User: The target is a nuclear transport factor 2 family protein from Roseobacteraceae: MDKKSIILDFLNAALGDPGDFDLGRYFTEEATFCGPVTGGQIIPMMEWVEFKLVVQGLVGPSSFEVMNAIEQDDWISMRIRISAKCLSTAEMIVAYDCLMARFEGDRIAEYIGHMDYFTFFQDLGLIPPGSLHACLSGQRMVWE

The starting antibody Fv, numbered sequentially along each chain, is: VH: EVTLKESGPALVKPTQTLTLTCTFSGFSLLAYFLGIGWIRQPPGKALEWLANIYAEDVKFYNPSLKNRLTISKDTSKNQVVLTMTNMDPVDTATYYCARGIALLLNVWGQGTMVTVSS VL: DIQMTQSPSSLSASVGDRVTITCLASEDLEHQLAWYQQKPGKAPKLLIYAADRLYSGVPSRFSGSGSGTDYTLTISSLQPEDFATYYCQQAYSYSITFGGGTKVEIK

Backbone model:
Amino acid sequence: MDKKSIILDFLNAALGDPGDFDLGRYFTEEATFCGPVTGGQIIPMMEWVEFKLVVQGLVGPSSFEVMNAIEQDDWISMRIRISAKCLSTAEMIVAYDCLMARFEGDRIAEYIGHMDYFTFFQDLGLIPPGSLHACLSGQRMVWE
Amino acid sequence: EVTLKESGPALVKPTQTLTLTCTFSGFSLLAYFLGIGWIRQPPGKALEWLANIYAEDVKFYNPSLKNRLTISKDTSKNQVVLTMTNMDPVDTATYYCARGIALLLNVWGQGTMVTVSS
Amino acid sequence: DIQMTQSPSSLSASVGDRVTITCLASEDLEHQLAWYQQKPGKAPKLLIYAADRLYSGVPSRFSGSGSGTDYTLTISSLQPEDFATYYCQQAYSYSITFGGGTKVEIK
Repeated sequence: MDKKSIILDFLNAALGDPGDFDLGRYFTEEATFCGPVTGGQIIPMMEWVEFKLVVQGLVGPSSFEVMNAIEQDDWISMRIRISAKCLSTAEMIVAYDCLMARFEGDRIAEYIGHMDYFTFFQDLGLIPPGSLHACLSGQRMVWE
Repeated sequence: EVTLKESGPALVKPTQTLTLTCTFSGFSLLAYFLGIGWIRQPPGKALEWLANIYAEDVKFYNPSLKNRLTISKDTSKNQVVLTMTNMDPVDTATYYCARGIALLLNVWGQGTMVTVSS
Repeated sequence: DIQMTQSPSSLSASVGDRVTITCLASEDLEHQLAWYQQKPGKAPKLLIYAADRLYSGVPSRFSGSGSGTDYTLTISSLQPEDFATYYCQQAYSYSITFGGGTKVEIK
């Protein structure tokens, strides 16, 4: 199975609607995760499994479409379109993730996920509509 | 393996300040979705949430107790500390620390019983 | 604070019974509701999150449902190990609140 297919299988198993999920099938024992939700810190991939619960509380099962893939040596970089139903509104939302992964054989050793959480949370209604436009105009958002 | 253990005095006198320490292992408070919370339960009564702490010292307190509570962390020791001022016999309870995933409390310590009596 | 009213406060049931516990919130939780099981002398354990999602390792006889302000925990066929106290928790507001608990006792 090529690197792209392995990553897609992982994403479908983890964020689709499966009962069981086996991290060791896709990742090395020492695998790491890094992304916006970790504040730039590197964490064990096992802790990403806990983040999955947060996503599952916000959206229904996700589907994935590869928009771009670039592979060199042990690395692959992918841009992925994610579709899921917003649980609170029942509306479908679309988000994009840019990921990089380094493989050791057929398993991922380093996973860097850089999802666009600003747009994601805005589309879920957790960030007010128009917030990105306001920020690009230099407006400050404040808590009430 | 994720574990949490509460420690502190089992007996305090009214008006004293309670200090509880949660020592945790098997994870770090680095990711923004991970936190440590404190929950108490008076004997035979319901659970009551006290406070949560997350990465970068993001903290939330029970509004009815906010003026009595302080939560802090020492990441070098894998410890979270809760202080509660002006203790009263009604504060007698089992105190738990728990790992939070956002607002979900998925792994709990065994709890420690704190008795407040004169 | 979001008030959580749980009912009944206790119930008696036999092994094999279908048990239903309700939780009413003072405002719309947008599915952000969790259920916990607590046995005497033990810490609570997470059963259900996001109203209807089973936490890892929880038997399939447990299920959650509901929306808005009204939520339900169902045990489809009560087992001896299910006699415990059950709590709902809103996970919508930073000011976490729990229901008053429902004690499930053997009949």

Reply: All structures and binding outcomes here are predicted, not measured.

User: VH F33 rests against the target's V37, E47 and F51, VH I101 against its E50, and VL R53 hydrogen-bonds to its Q56 and V59 backbone. If VH F33Q, VH I101Y and VL R53H were made, would predicted binding suffer?

Reply: Yes, it is predicted to suffer severely, so the starting design remains the parent, the one each new variant builds on. No reliable binding arrangement emerges. Losing the VH F33 ring or the VL R53 hydrogen bonds could matter, but the effects cannot be separated.

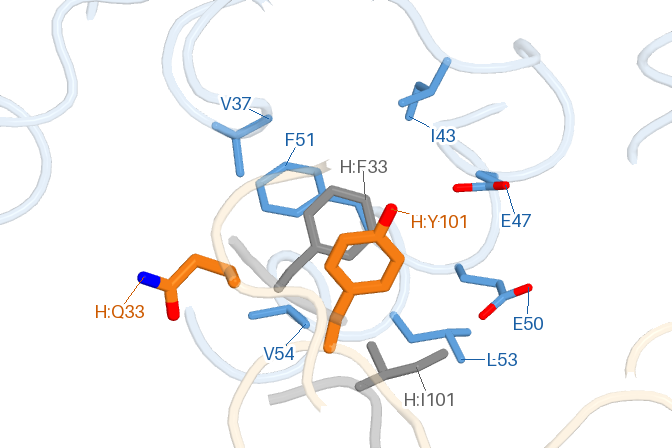
VH I101Y and F33Q near target V37, E47, E50 and F51, with old side chains gray, new ones orange and target residues blue. Throughout, dashed lines are the polar contacts of just the one model drawn; the text counts only contacts that most of the models share.

User: VH L30 lies against target Q41. Does VH L30K weaken the modelled interaction?

Reply: No, the modelled interaction tightens, and this variant becomes the parent. VH K30 touches both Q41 and I43 on the target, although VH A31 slips off target T38. Lysine's longer, flexible chain probably reaches further along this loop while leaving its charge in water.

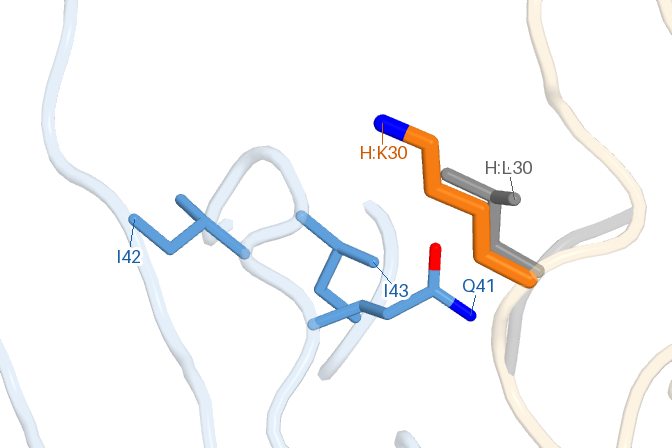
VH L30K beside target Q41, I42 and I43.

User: VH A31 grazes target V37, T38 and I43, while VH F33 now sits against V37, E50 and F51. Is the variant with VH A31S and F33W predicted to bind more strongly?

Reply: No, it appears comparable, and the parent stays. Serine hydrogen-bonds to target E47, and tryptophan spreads across target V37, T38, I43, E47, W48 and F51. However, neither that ring nor VH R99 now presses on target E50, which may offset the gains.

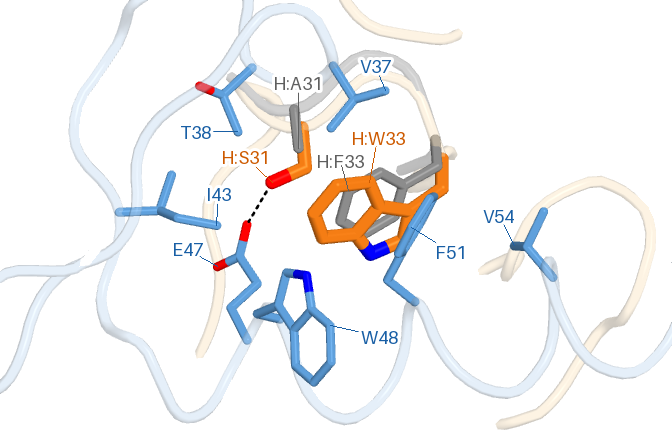
VH F33W and A31S among target V37, T38, I43, E47, W48 and F51.

User: VH N106 only brushes target E50, and VH F33 contacts V37, E50 and F51. With VH F33N and N106R, would computed binding suffer?

Reply: Yes, computed binding falls sharply, and both edits are dropped. Arginine forms a salt bridge with target E50, and asparagine hydrogen-bonds to the target's V37 backbone. Meanwhile VH Y32 shifts its backbone hydrogen bond from target V37 to T38, and VH K30 leaves Q41. The new polar contacts seem unable to replace an aromatic ring on a largely hydrophobic patch.

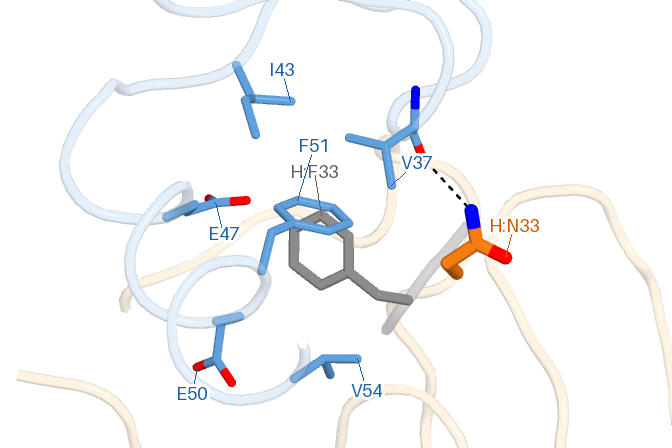
VH F33N with target V37, E47, E50 and F51.

User: VH Y32 pairs backbone to backbone with target V37 and touches V37 and G39. VH A102 skims target V54, and VL Y55 leans on target L53. Do VH Y32T, VH A102G and VL Y55W weaken the predicted interaction?

Reply: Yes, they are predicted to weaken it, so the parent stands. Threonine keeps the backbone pairing, adds a hydrogen bond to the target's V37 backbone and touches T38. Tryptophan stays on target L53, while glycine makes no lasting contact. VH A31 and F33 gain target contacts around I43, but VH K30 loses I43, and VH F33 and R99 stop packing against E50. Losing the VH Y32 ring or loosening CDR-H3 with glycine might be responsible.

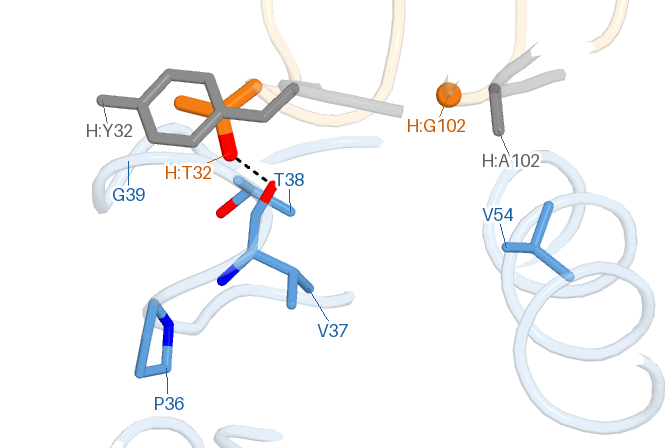
VH Y32T and A102G with target V37, T38, G39 and V54.

User: The framework residue VL Y49 lies against target L53 and Q56 and hydrogen-bonds to Q56. Is the VL Y49I variant predicted to bind more strongly?

Reply: No, it is predicted to bind more weakly and is set aside. Isoleucine retains target L53 but loses Q56. Elsewhere, VH A31 gains target T38 and VL R53 bonds to the V59 backbone, while VH K30 loses I43. A branched side chain with no hydroxyl may suit this stretch of helix poorly.

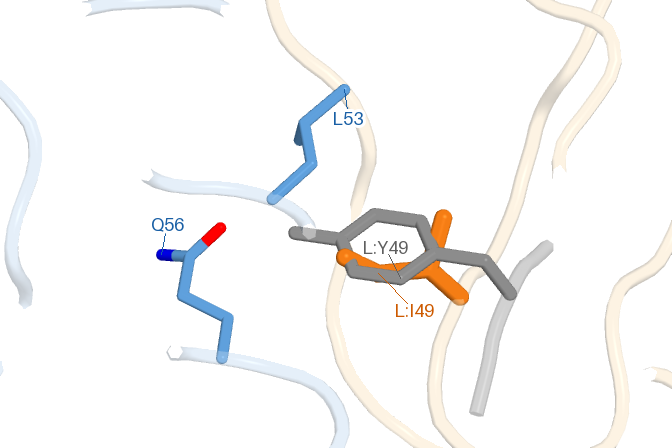
VL Y49I beside target L53 and Q56.

User: VH K30 touches target Q41 and I43, and VL Y49 has those same contacts with L53 and Q56. If VH K30Q and VL Y49A were made, would modelled binding suffer?

Reply: No, it is expected to hold steady, and the parent is unchanged. Alanine has no stable target contact, but glutamine touches and hydrogen-bonds to target Q41. VL H31 gains target L87 and VH F33 gains I43, while packing around E50 thins. These gains may compensate, or the VL Y49 contacts may matter less than the isoleucine result suggests.

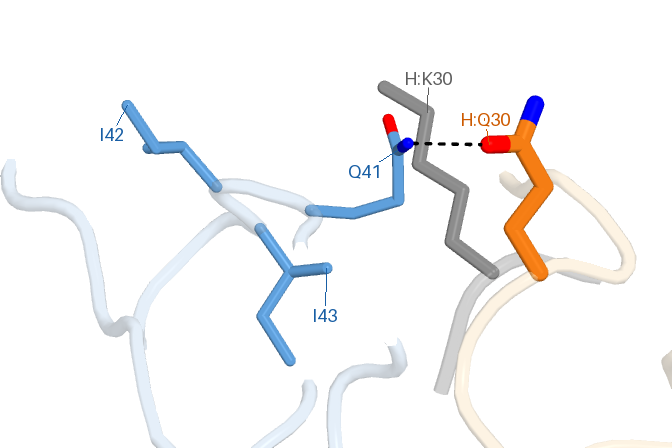
VH K30Q beside target Q41, I42 and I43.

User: VH Y32 meets target V37 and G39, VL E30 meets S88, and VL Y49 meets L53 and Q56. Do VH Y32T, VL E30K and VL Y49F weaken the computed interaction?

Reply: Yes, the computed interaction weakens, and none is kept. Threonine hydrogen-bonds to the target's V37 backbone but misses G39, and lysine still touches target S88. Phenylalanine preserves the packing but lacks the hydroxyl that bonds to target Q56. Either tyrosine's loss, or the charge reversal, could contribute.

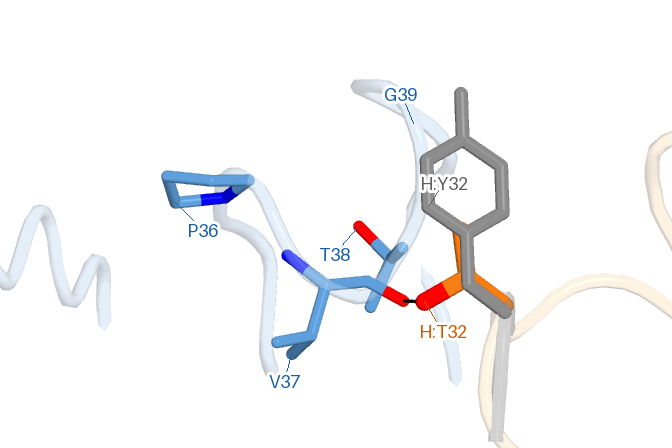
VH Y32T against target P36, V37, T38 and G39.

User: VH G26 has only a glancing contact with target E47. Is the VH G26P variant predicted to bind more strongly?

Reply: No, predicted binding is comparable, so the parent stays. Proline also hardly reaches target E47, and a hydrogen bond appears elsewhere, between VL S56 and target D20. This peripheral position seems to tolerate a rigid residue without benefiting.

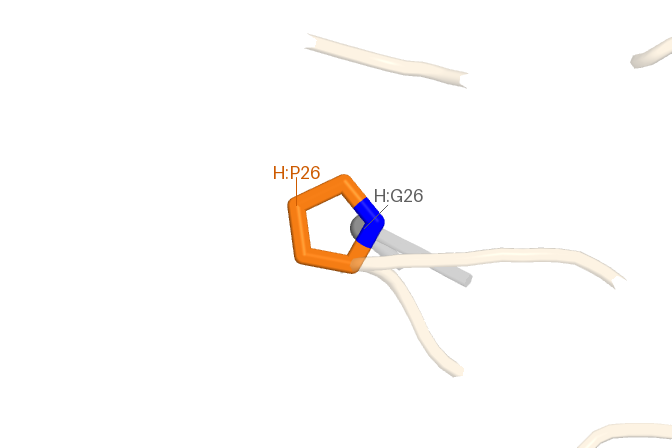
VH G26P, with no target residue near enough to be drawn.

User: VL A50 just grazes target G57. If VL A50Q were made, would predicted binding suffer?

Reply: Yes, it is expected to suffer, and alanine stays. Glutamine hydrogen-bonds to the target's L53 backbone and lies against Q56 and G57, so the contacts do not explain the decline. Fitting a larger polar group against the helix may cost more than it returns.

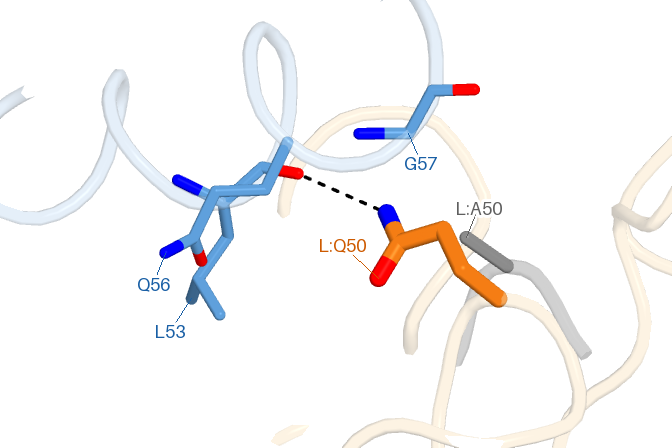
VL A50Q with target L53, Q56 and G57.

User: VH I101 rests on target E50, VL Y49 engages L53 and Q56, and VL S56 skims D20. Do VH I101Y, VL Y49P and VL S56I weaken the modelled interaction?

Reply: Yes, it is modelled as weaker, and the parent is retained. Tyrosine covers target E50, L53 and V54, but neither new VL residue holds a contact. CDR-H1 contacts rearrange, and VH F33 and R99 lose their packing against target E50. Proline might distort the framework strand, or the bulky tyrosine might crowd its neighbours.

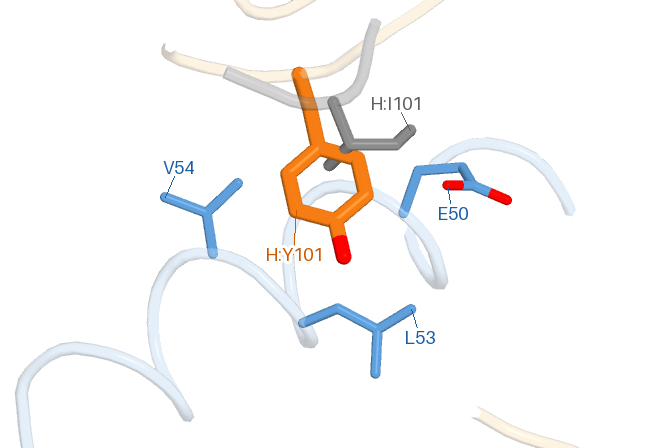
VH I101Y against target E50, L53 and V54.

User: VL Q32 hydrogen-bonds to the backbone of target G57. Is the VL Q32L variant predicted to bind more strongly?

Reply: No, the prediction is about level, and the edit is not kept. Leucine lies against target G57 instead. Glycine leaves the backbone exposed, and nonpolar packing there apparently serves about as well as the hydrogen bond.

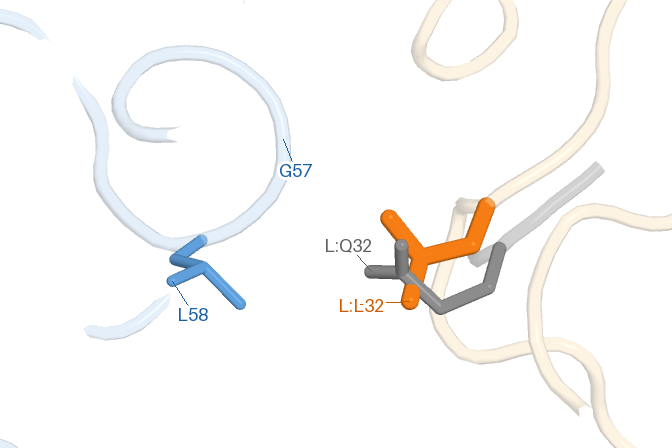
VL Q32L beside target G57 and L58.

User: VH L34 scarcely reaches target E47, and VH I101 contacts E50. With VH L34Y and I101V, would computed binding suffer?

Reply: No, computed binding holds steady, leaving the parent in place. Tyrosine settles against target E47 and E50, and valine keeps E50. VH K30 loses target I43 and VH F33 loses E50, so the edits seem mainly to redistribute contact.

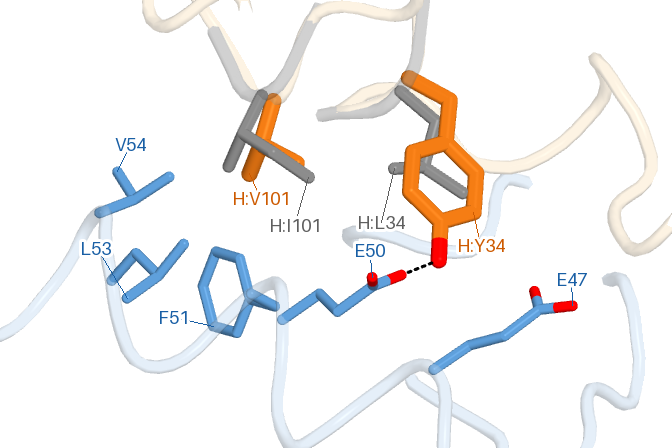
VH I101V and L34Y near target E47, E50, F51 and L53.

User: VH S28 brushes target E47, VH F33 sits on V37, E50 and F51, and VH I101 touches E50. Do VH S28T, F33Y and I101V weaken the predicted interaction?

Reply: No, the predicted interaction tightens, and all three join VH K30 in the new parent. Threonine hydrogen-bonds to target E47 through both backbone and side chain. Tyrosine preserves the ring's contacts and adds a hydrogen bond to the target's E47 backbone. Valine touches target E50 and L53, and VH L34 gains E50. Bonding to E47 without giving up aromatic packing is a plausible reason, though no edit is tested alone.

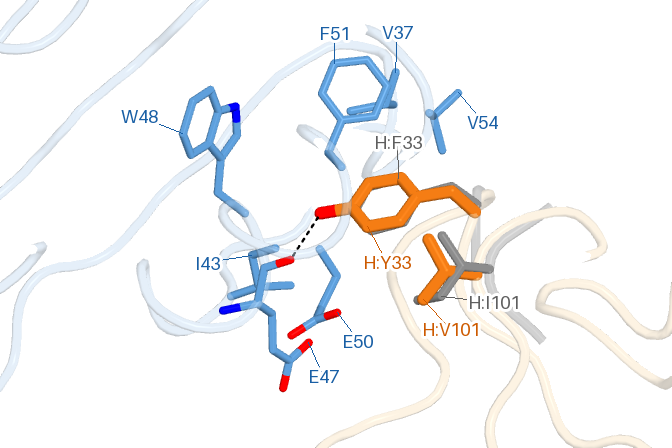
VH F33Y and I101V among target V37, E47, E50 and F51.

User: VH Y33 now covers target V37, E50 and F51 and bonds to the E47 backbone, while VL Y94 has no lasting contact. Is the variant with VH Y33P and VL Y94V predicted to bind more strongly?

Reply: No, it is predicted to bind far more weakly and is discarded. Its placement on the target is too uncertain to assign contacts. Proline removes the aromatic ring and constrains the CDR-H1 backbone, making it the likelier cause, although an indirect effect of VL Y94V remains possible.

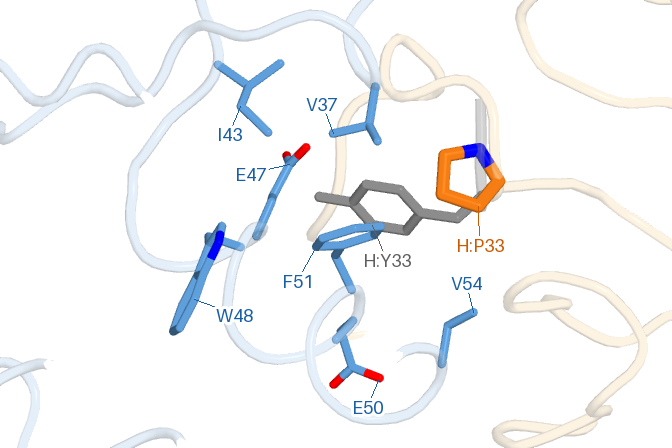
VH Y33P with target V37, E47, E50 and F51.

User: VH F27 leans on target E47, and VH Y33 has the contacts just described. If VH F27Y and Y33I were made, would modelled binding suffer?

Reply: Yes, modelled binding suffers greatly, so the parent stands. VH Y27 hardly touches target E47. Isoleucine reaches target F51 and V54 but gives up V37, E50 and the E47 hydrogen bond. VH L104 replaces VH V101 on target L53, and VH A31 and VL Y49 gain some packing. Hydrophobicity alone seems insufficient at VH 33, though VH F27Y may share the blame.

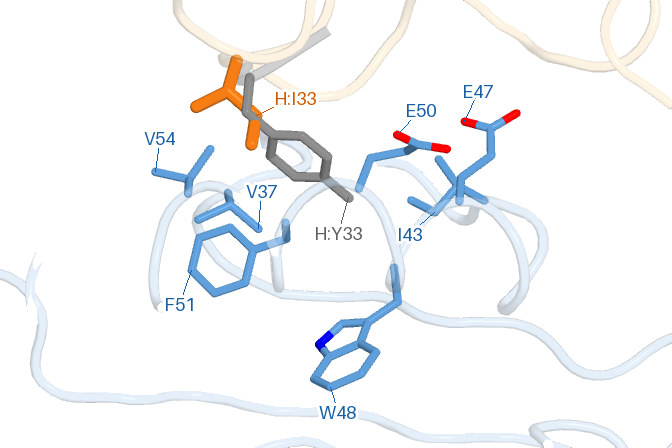
VH Y33I with target V37, E47, E50, F51 and V54.

User: VH F27 still rests on target E47, and VL D52 makes no consistent contact. Do VH F27L and VL D52F weaken the computed interaction?

Reply: No, the computed interaction tightens, and both are kept. Phenylalanine meets target L87. Leucine only grazes target E47, but neighbouring VH T28 now nestles against P44 and E47. The gain could come from giving target L87 a hydrophobic partner, from VH T28 settling closer, or both.

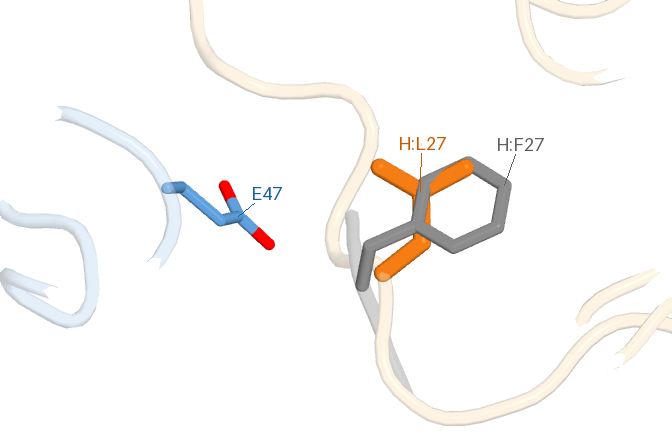
VH F27L beside target E47.

User: Which design ranks best overall?

Reply: That last variant, which is predicted to bind far better than the start, with a confidently modelled interface. It carries VH F27L, S28T, L30K, F33Y and I101V, plus VL D52F: VH: EVTLKESGPALVKPTQTLTLTCTFSGLTLKAYYLGIGWIRQPPGKALEWLANIYAEDVKFYNPSLKNRLTISKDTSKNQVVLTMTNMDPVDTATYYCARGVALLLNVWGQGTMVTVSS VL: DIQMTQSPSSLSASVGDRVTITCLASEDLEHQLAWYQQKPGKAPKLLIYAAFRLYSGVPSRFSGSGSGTDYTLTISSLQPEDFATYYCQQAYSYSITFGGGTKVEIK

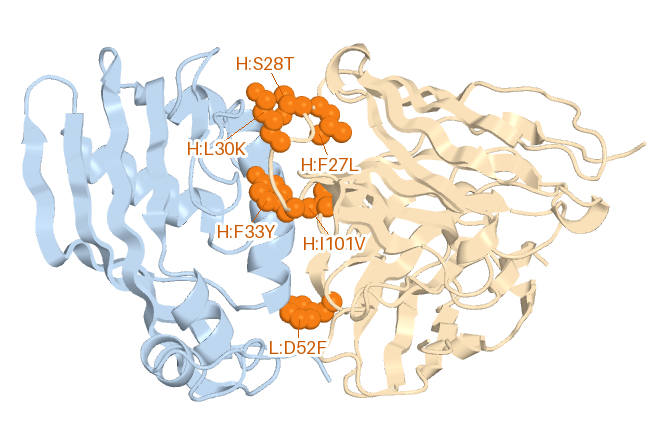
The final complex, with the target pale blue, the binder pale orange and side chains that differ from the start as orange spheres.

User: What does this target want from a binder?

Reply: Above all, the predictions favor an aromatic ring at VH 33, between the target's V37 loop and the helix bearing E47, E50, F51 and V54. Tyrosine adds a hydrogen bond there, and tryptophan appears tolerated. Nearby they favor a long polar side chain at VH 30 along target Q41 and I43, with lysine the only improvement shown in isolation. VH T28 bonds to target E47, and VH Y32 pairs with the V37 backbone.

Target E50 takes a salt bridge from VH R99, a hydrogen bond from VH N106 and aliphatic packing from VH L34 and V101. Further along, VL Y49 and Y55 cover target L53, VL R53 and Q32 bond to the backbone around Q56 to V59, and VL F52 offers target L87 a hydrophobic ring. VL 50 fares better as alanine than as glutamine.

The predictions argue against non-aromatic residues at VH 33, threonine at VH 32 and tyrosine at VH 101, though each appears only alongside other edits. Tyrosine is the safer choice at VL 49, even though one variant does as well without it. Extra contacts do not reliably improve predicted binding, especially when they displace existing ones.